Client: The target is archease from a Candidatus Bathyarchaeota archaeon: MPAVNPAGPPPIITSSQLSIRLPSTPPIIVNPFIYLSPFLFVGVSGMDVQKRFEFLEHMADAYIAAYGRNLAEAFENAAYAMFEVMTDVGRVEPKLEEIIEVEGHDECSLLYNWLESLLVRFETEGILYSRFEVLGIESLDGSLRLRARVAGEHFNPDKHVQKVGVKAVTYHMMEVERKPDGVTLRFLLDL

The starting minibinder is: MSFEEIFERFRIALRRLIRFYRNQLSFNSGDYEERERILEEFIEFLIKLFEKFMERFEKAAKQ

Structure prediction before any mutation:
């Protein structure tokens, strides 16, 4: 009897549902206008191709889109992306595990606090992280709480790559986009 | 690492530490045990941050 109606719990996505979607996958289209630079975007859409201004090199930012099948996975990948900005995550062994808990008012502030908690630990303990497992995100009377298991190792200058430091996670341009097929987090790091 | 870089990294890290823990305390007003845990964690990380600053300062001073 449990199998009778739970034989139909929606939506355990099976591999057969995935294969049905492949024929409708749009062709791969590389957006020619611009992951890379305001120059490329400005020059194509009928805008004036003559230079009207120059972005100065004193303010460097990393603008990131992190994806997941759900909010938890997107949060995991946001943390992975942030550490990839700072180091080669592939060279970081997950030797030391930690449990992290953070709270936020909403999904954006939860994301902000999640990423900042990792930067706190990087700066105070010298640990680079390479594994991020969000165990849960709970609603608590008008707030959200995230619990996660993370793993990494102490920074070793003979092993790890030092790329750029993150000065701040910012709320500027931060977005949480929910679609039926997944979650996208957009956020900007001040470098 | 130069002395200027050491102080700049310390300044940034300290500001982040204070901002983060002040924020976490704001979710726990009235929960004495959780506030104590948060404050203990803040103090622990503050000490570690100072120790790292001193290590970097001493290393730079030897050069």
């Amino acid at each position: 009897m449990p199998a009778v109606n739970p034989a139909g719990p929606p939506p355990i996505i099976t591999s057969s549902q995935l294969s049905i979607r492949l024929p409708s996958t749009p062709p791969i289209i590389v957006n020619p206008f611009i992951y890379l630079s305001p120059f490329l975007f400005v020059g194509v859409s009928g805008m004036d191709v003559q230079k009207r201004f120059e972005f100065l090199e004193h303010m460097a930012d990393a603008y990131i889109a992190a994806y997941g099948r759900n909010l938890a996975e997107a949060f995991e990948n946001a943390a992975y992306a942030m550490f990839e900005v700072m180091t080669d995550v592939g060279r970081v062994e997950p030797k030391l595990e930690e449990i992290i808990e953070v709270e936020g008012h909403d999904e954006c502030s939860l994301l902000y606090n999640w990423l900042e908690s990792l930067l706190v630990r990087f700066e105070t303990e010298g640990i680079l992280y390479s594994r991020f497992e969000v165990l849960g995100i709970e609603s608590l009377d008008g707030s959200l709480r995230l619990r996660a298991r993370v793993a990494g190792e102490h920074f070793n200058p003979d092993k790890h790559v030092q790329k750029v430091g993150v000065k701040a996670v910012t709320y500027h341009m931060m977005e949480v986009e929910r679609k039926p097929d997944g979650v996208t987090l957009r956020f900007l790091l001040d470098l | 690492m130069s002395f200027e870089e050491i102080f700049e990294r310390f300044r940034i890290a300290l500001r982040r530490l204070i901002r983060f823990y002040r924020n976490q305390l704001s979710f726990n007003s009235g929960d004495y045990e959780e506030r104590e845990r948060i404050l203990e964690e803040f103090i622990e990380f503050l000490i570690k941050l100072f120790e790292k600053f001193m290590e970097r300062f001493e290393k730079a001073a030897k050069q």

Where do they meet?

Consultant: The binder's two helices lie against a target helix carrying Glu116, Val120, Glu123 and Glu125, and a strand carrying Glu101 and Glu103. Residues numbered above 100 are the target's; the rest are the binder's. Every complex here is modelled, and every outcome is a prediction rather than a measurement. Each round starts from the best design so far, the template.

Client: What does p.Ala13Ser/p.Lys48Glu/p.Lys52Asp do? Ala13 touches target Glu123, both lysines touch Thr124, and Glu125 meets Lys52 and forms a salt bridge with Lys48.

Consultant: It is predicted to be severely damaging. The binder cannot be placed reliably. Two new acids near Glu125 probably cause repulsion, though no substitution is isolated.

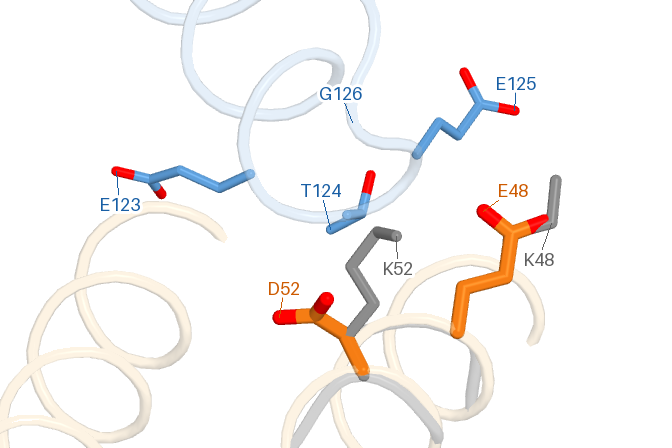
Binder p.Lys48Glu/p.Lys52Asp is overlaid on the template's pose near target Glu123 to Gly126, with old side chains gray, new ones orange and target residues blue. The close-ups each come from a single predicted structure, whose polar contacts are dashed; the text goes by what most predictions agree on, which may be fewer bonds.

Client: And p.Ala13His alone, at that contact with Glu123?

Consultant: It is predicted to be tolerated, with little change, so the template stays. Histidine rests against Glu123 as alanine does, apparently adding little.

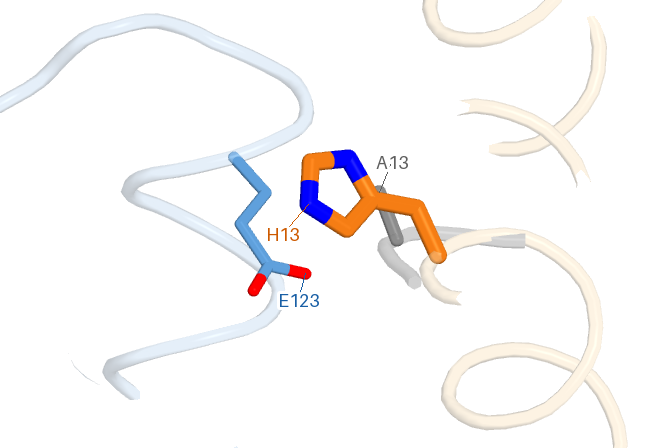
Binder p.Ala13His is shown beside target Glu123.

Client: Ile12, in the first helix, lies against target Lys167. What about p.Ile12His?

Consultant: Predicted affinity increases greatly, and this becomes the template. His12 keeps the contact and adds a hydrogen bond to the Lys167 backbone, which plausibly anchors the helix as a hydrocarbon side chain cannot.

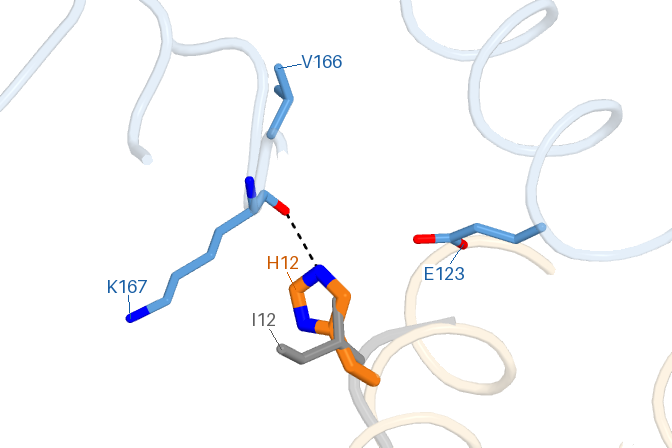
Binder p.Ile12His is shown with target Glu123, Val166 and Lys167.

Client: How does p.Lys48Ala fare? This second-helix lysine touches Thr124 and pairs with Glu125.

Consultant: It is expected to hurt. Alanine only grazes Thr124, and the lost salt bridge may be the cost in this template.

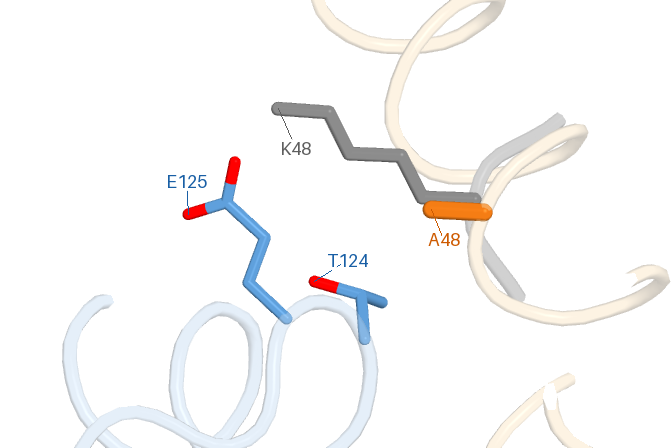
Binder p.Lys48Ala is shown with target Thr124 and Glu125.

Client: Glu34, also in the second helix, sits near target Glu101 and Glu103. What happens with p.Glu34Arg?

Consultant: The modelled interaction gets stronger, and Arg34 is carried forward. It forms salt bridges with both glutamates. Turning repulsion into attraction seems to outweigh its closeness to target Arg145.

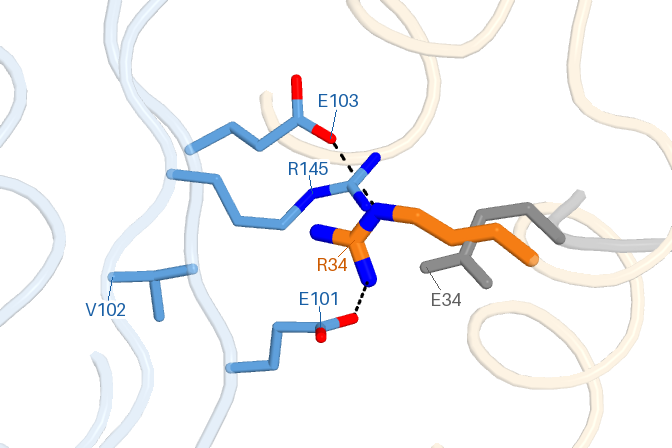
Binder p.Glu34Arg is shown with target Glu101, Val102, Glu103 and Arg145.

Client: What about p.Arg9His/p.Phe20Asn/p.Phe27Asn in the first helix? Arg9 has no lasting contact, Phe20 touches Val102, Asn113, Glu116, Ser117 and Val120, and Phe27 covers Glu103 to His105 and Ser143.

Consultant: That variant is much less likely to bind, by the model. His9 stays unengaged, Asn20 retains only Val120, and Asn27 loses His105 and Ser143 while hydrogen bonding to the Glu103 backbone. Lost nonpolar packing is the likely cause, but the blame cannot be divided.

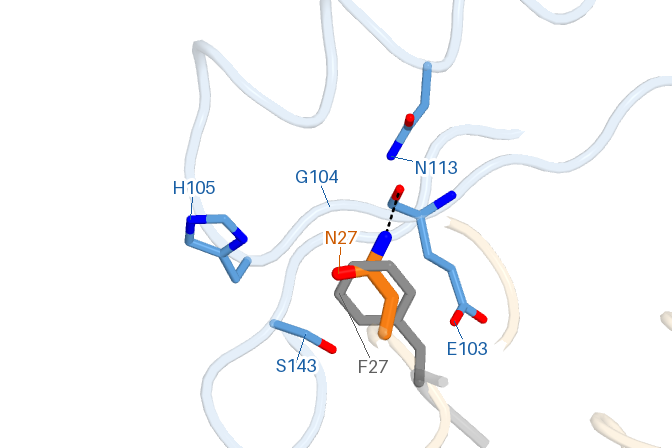
Binder p.Phe27Asn is shown with target Glu103 to His105, Asn113 and Ser143.

Client: Gln24, on the same helix, touches Val102 and hydrogen bonds to the Glu103 backbone. And p.Gln24Asn?

Consultant: Predicted affinity decreases sharply, and no dependable arrangement emerges. Asparagine has the same amide on a chain one carbon shorter, so it may not reach the target strand.

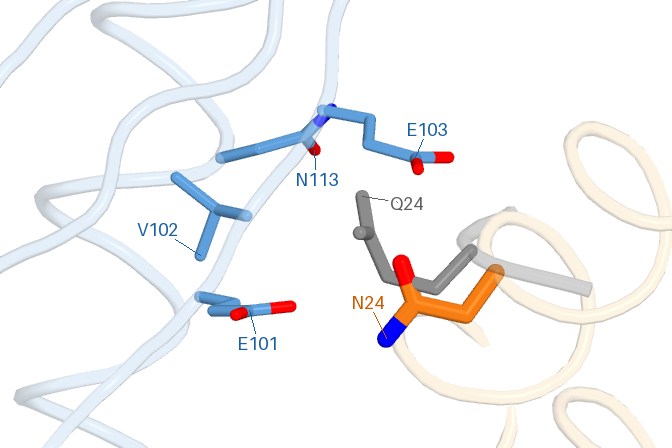
Binder p.Gln24Asn is shown with target Glu101 to Glu103 and Asn113.

Client: How about p.His12Gln/p.Arg34Lys/p.Lys52Gln? His12 and Lys52 bond to the backbones of Lys167 and Glu123 respectively, and Arg34 bridges Glu101 and Glu103.

Consultant: Together they are expected to hurt badly. Gln12 and Gln52 only brush the target, and Lys34 pairs with Glu103 alone. Any of these polar losses could contribute.

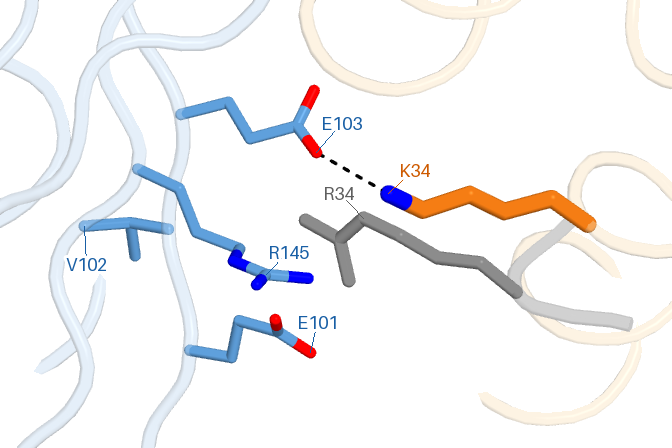
Binder p.Arg34Lys is shown with target Glu101 to Glu103 and Arg145.

Client: Arg16, in the first helix, pairs with Glu116, lies across Leu119 and Val120, and bonds to the Lys167 backbone. What does p.Arg16Tyr give?

Consultant: The modelled interaction gets far weaker, and the binder's placement becomes uncertain. A rigid, neutral ring presumably cannot supply arginine's charge and reach.

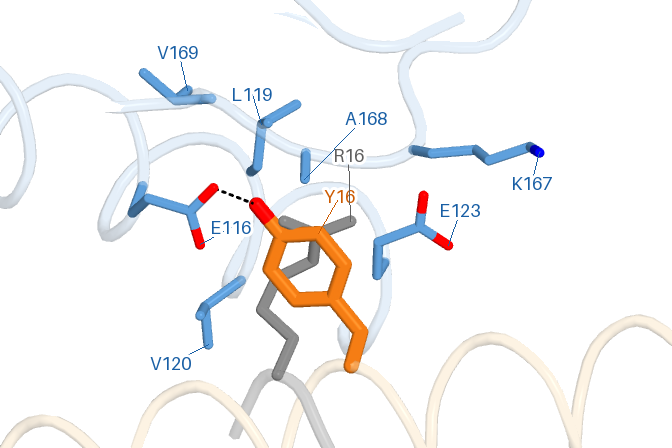
Binder p.Arg16Tyr is shown with target residues including Glu116, Leu119, Val120 and Lys167.

Client: And p.Lys48Pro, where the lysine pairs with Glu125?

Consultant: It is predicted to be damaging. Proline loses the salt bridge and hardly reaches Thr124. Lacking a backbone amide hydrogen, it may also disturb the helix.

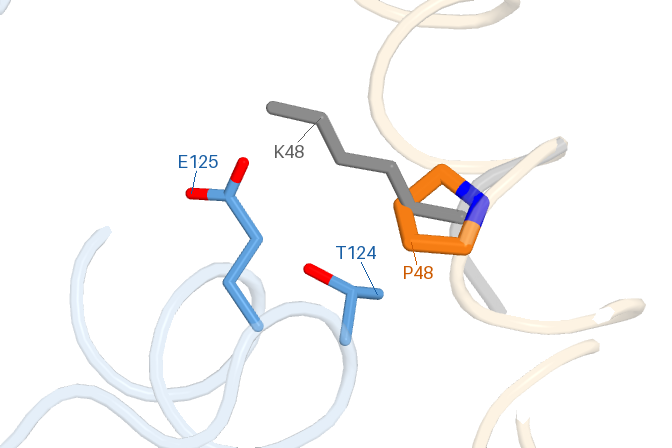
Binder p.Lys48Pro is shown with target Thr124 and Glu125.

Client: Phe45, in the second helix, rests on Val120, Arg121, Thr124 and Glu125. What about p.Phe45Glu?

Consultant: By the model, this variant is less likely to bind. Glu45 hydrogen bonds to Thr124, but that probably cannot repay the lost packing and a negative charge beside Glu125.

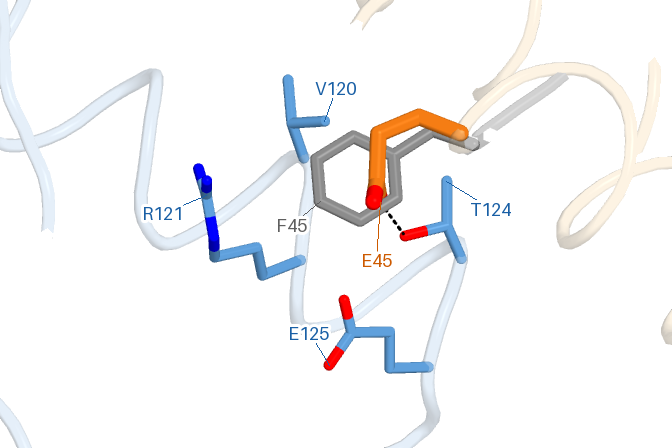
Binder p.Phe45Glu is shown with target Val120, Arg121, Thr124 and Glu125.

Client: On that helix, Glu44 has no stable partner, while Lys52 bonds to the Glu123 backbone. How does p.Glu44Lys/p.Lys52Arg do?

Consultant: The pair is predicted to be advantageous and joins the template. Arg52 bonds to the backbones of both Phe122 and Glu123, while Lys44 finds no partner. Arginine's extra hydrogen bond donors may help, as may a more positive charge near an acidic site; this round cannot separate them.

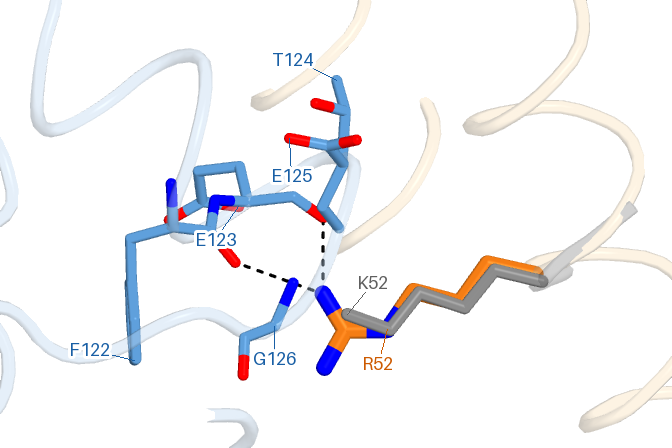
Binder p.Lys52Arg is shown with target Phe122 to Gly126.

Client: What about p.Phe27Ile/p.Ile38Leu/p.Lys48Ala? Phe27 covers Glu103 to His105 and Ser143, second-helix Ile38 has no regular contact, and Lys48 pairs with Glu125.

Consultant: Predicted affinity increases, so all three are kept. Ile27 still covers Glu103 to His105, Leu38 stays unengaged, and Ala48 meets Thr124. Binder Arg16 gains a salt bridge to Glu123 and a bond to the Val166 backbone, suggesting a subtly altered fit. Since p.Lys48Ala alone is expected to hurt an earlier template, its cost may be offset here or depend on context.

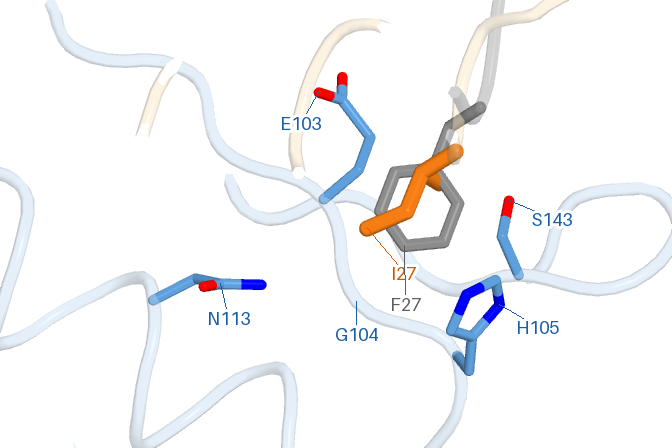
Binder p.Phe27Ile is shown with target Glu103 to His105, Asn113 and Ser143.

Client: Arg16 now bridges Glu116 and Glu123 and bonds to the Val166 and Lys167 backbones. And p.Arg16Lys?

Consultant: The modelled interaction gets weaker. Lysine keeps both salt bridges but loses the Val166 bond, suggesting that arginine's branched tip matters beyond its charge.

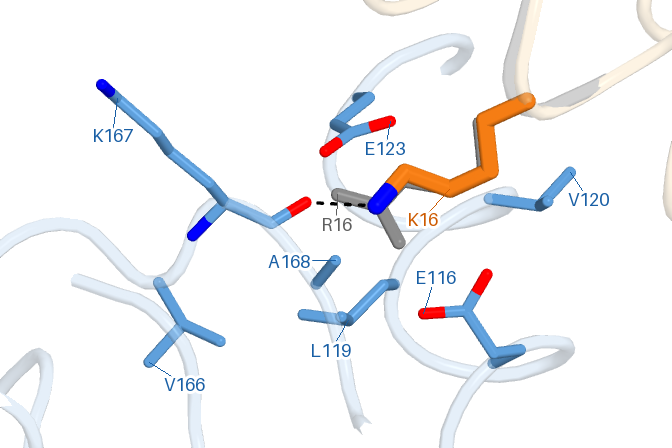
Binder p.Arg16Lys is shown with target residues including Glu116, Glu123, Val166 and Lys167.

Client: Glu41, in the second helix, lightly brushes target Arg121. What does p.Glu41Ala do?

Consultant: It is expected to hurt. Ala41 makes no lasting contact, and binder Arg16 loses its Val166 bond. Longer-range attraction to Arg121 might matter, but the local contacts do not explain the result well.

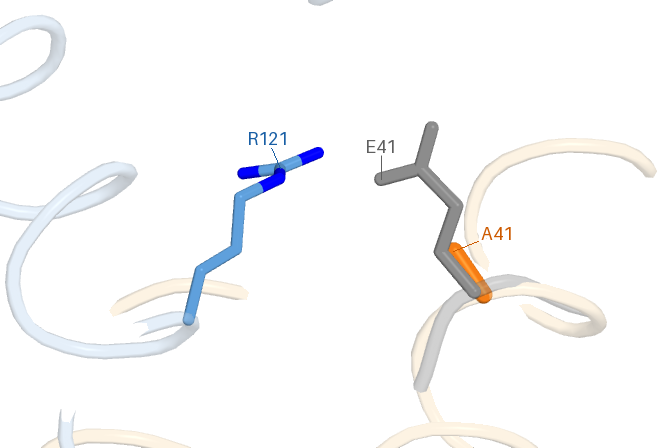
Binder p.Glu41Ala is shown beside target Arg121.

Client: Asp31, in the binder's loop, forms a salt bridge with target Arg145. How about p.Asp31Phe?

Consultant: Predicted affinity decreases steeply, with no trustworthy placement for the binder. Phenylalanine cannot form that bridge and may also unsettle the turn between the helices.

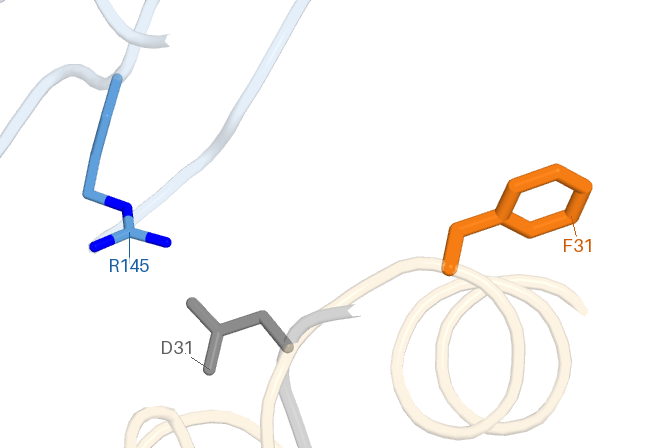
Binder p.Asp31Phe is overlaid on the template's pose beside target Arg145.

Client: Which design comes out best?

Consultant: The one carrying p.Ile12His/p.Phe27Ile/p.Glu34Arg/p.Ile38Leu/p.Glu44Lys/p.Lys48Ala/p.Lys52Arg. By the model, it is far more likely to bind than the starting design, and its interface is confidently predicted. Its sequence is: MSFEEIFERFRHALRRLIRFYRNQLSINSGDYERRERLLEEFIKFLIALFERFMERFEKAAKQ

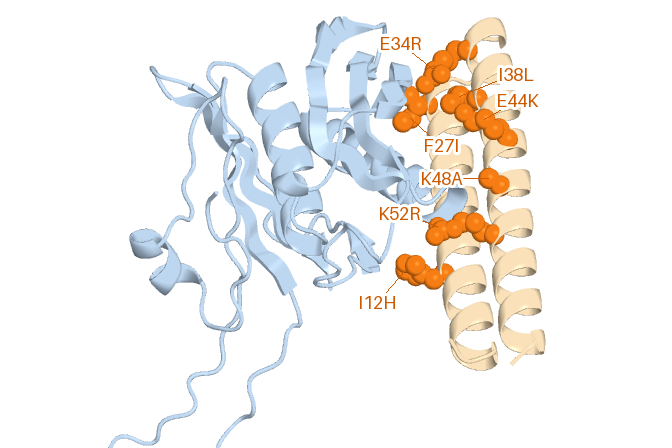
The whole final complex shows the target in pale blue and the binder in pale orange, with side chains that differ from the start as orange spheres.

Client: So what does this target want from a binder?

Consultant: The predictions favor arginines at binder positions 16 and 34, facing the target's glutamates, and Asp31 opposite its Arg145. They favor side chains that reach the target's backbone: His12, Gln24 and probably Arg52. Nonpolar packing comes from Phe20 and Phe45 around target Val120, and from isoleucine or phenylalanine at 27, though 20 and 27 are only changed in combinations.

They disfavor acids near target Glu101, Glu103 or Glu125, polar replacements for the packing residues, shortening Gln24 or Glu41, proline at 48, and an aromatic ring in place of Arg16 or Asp31.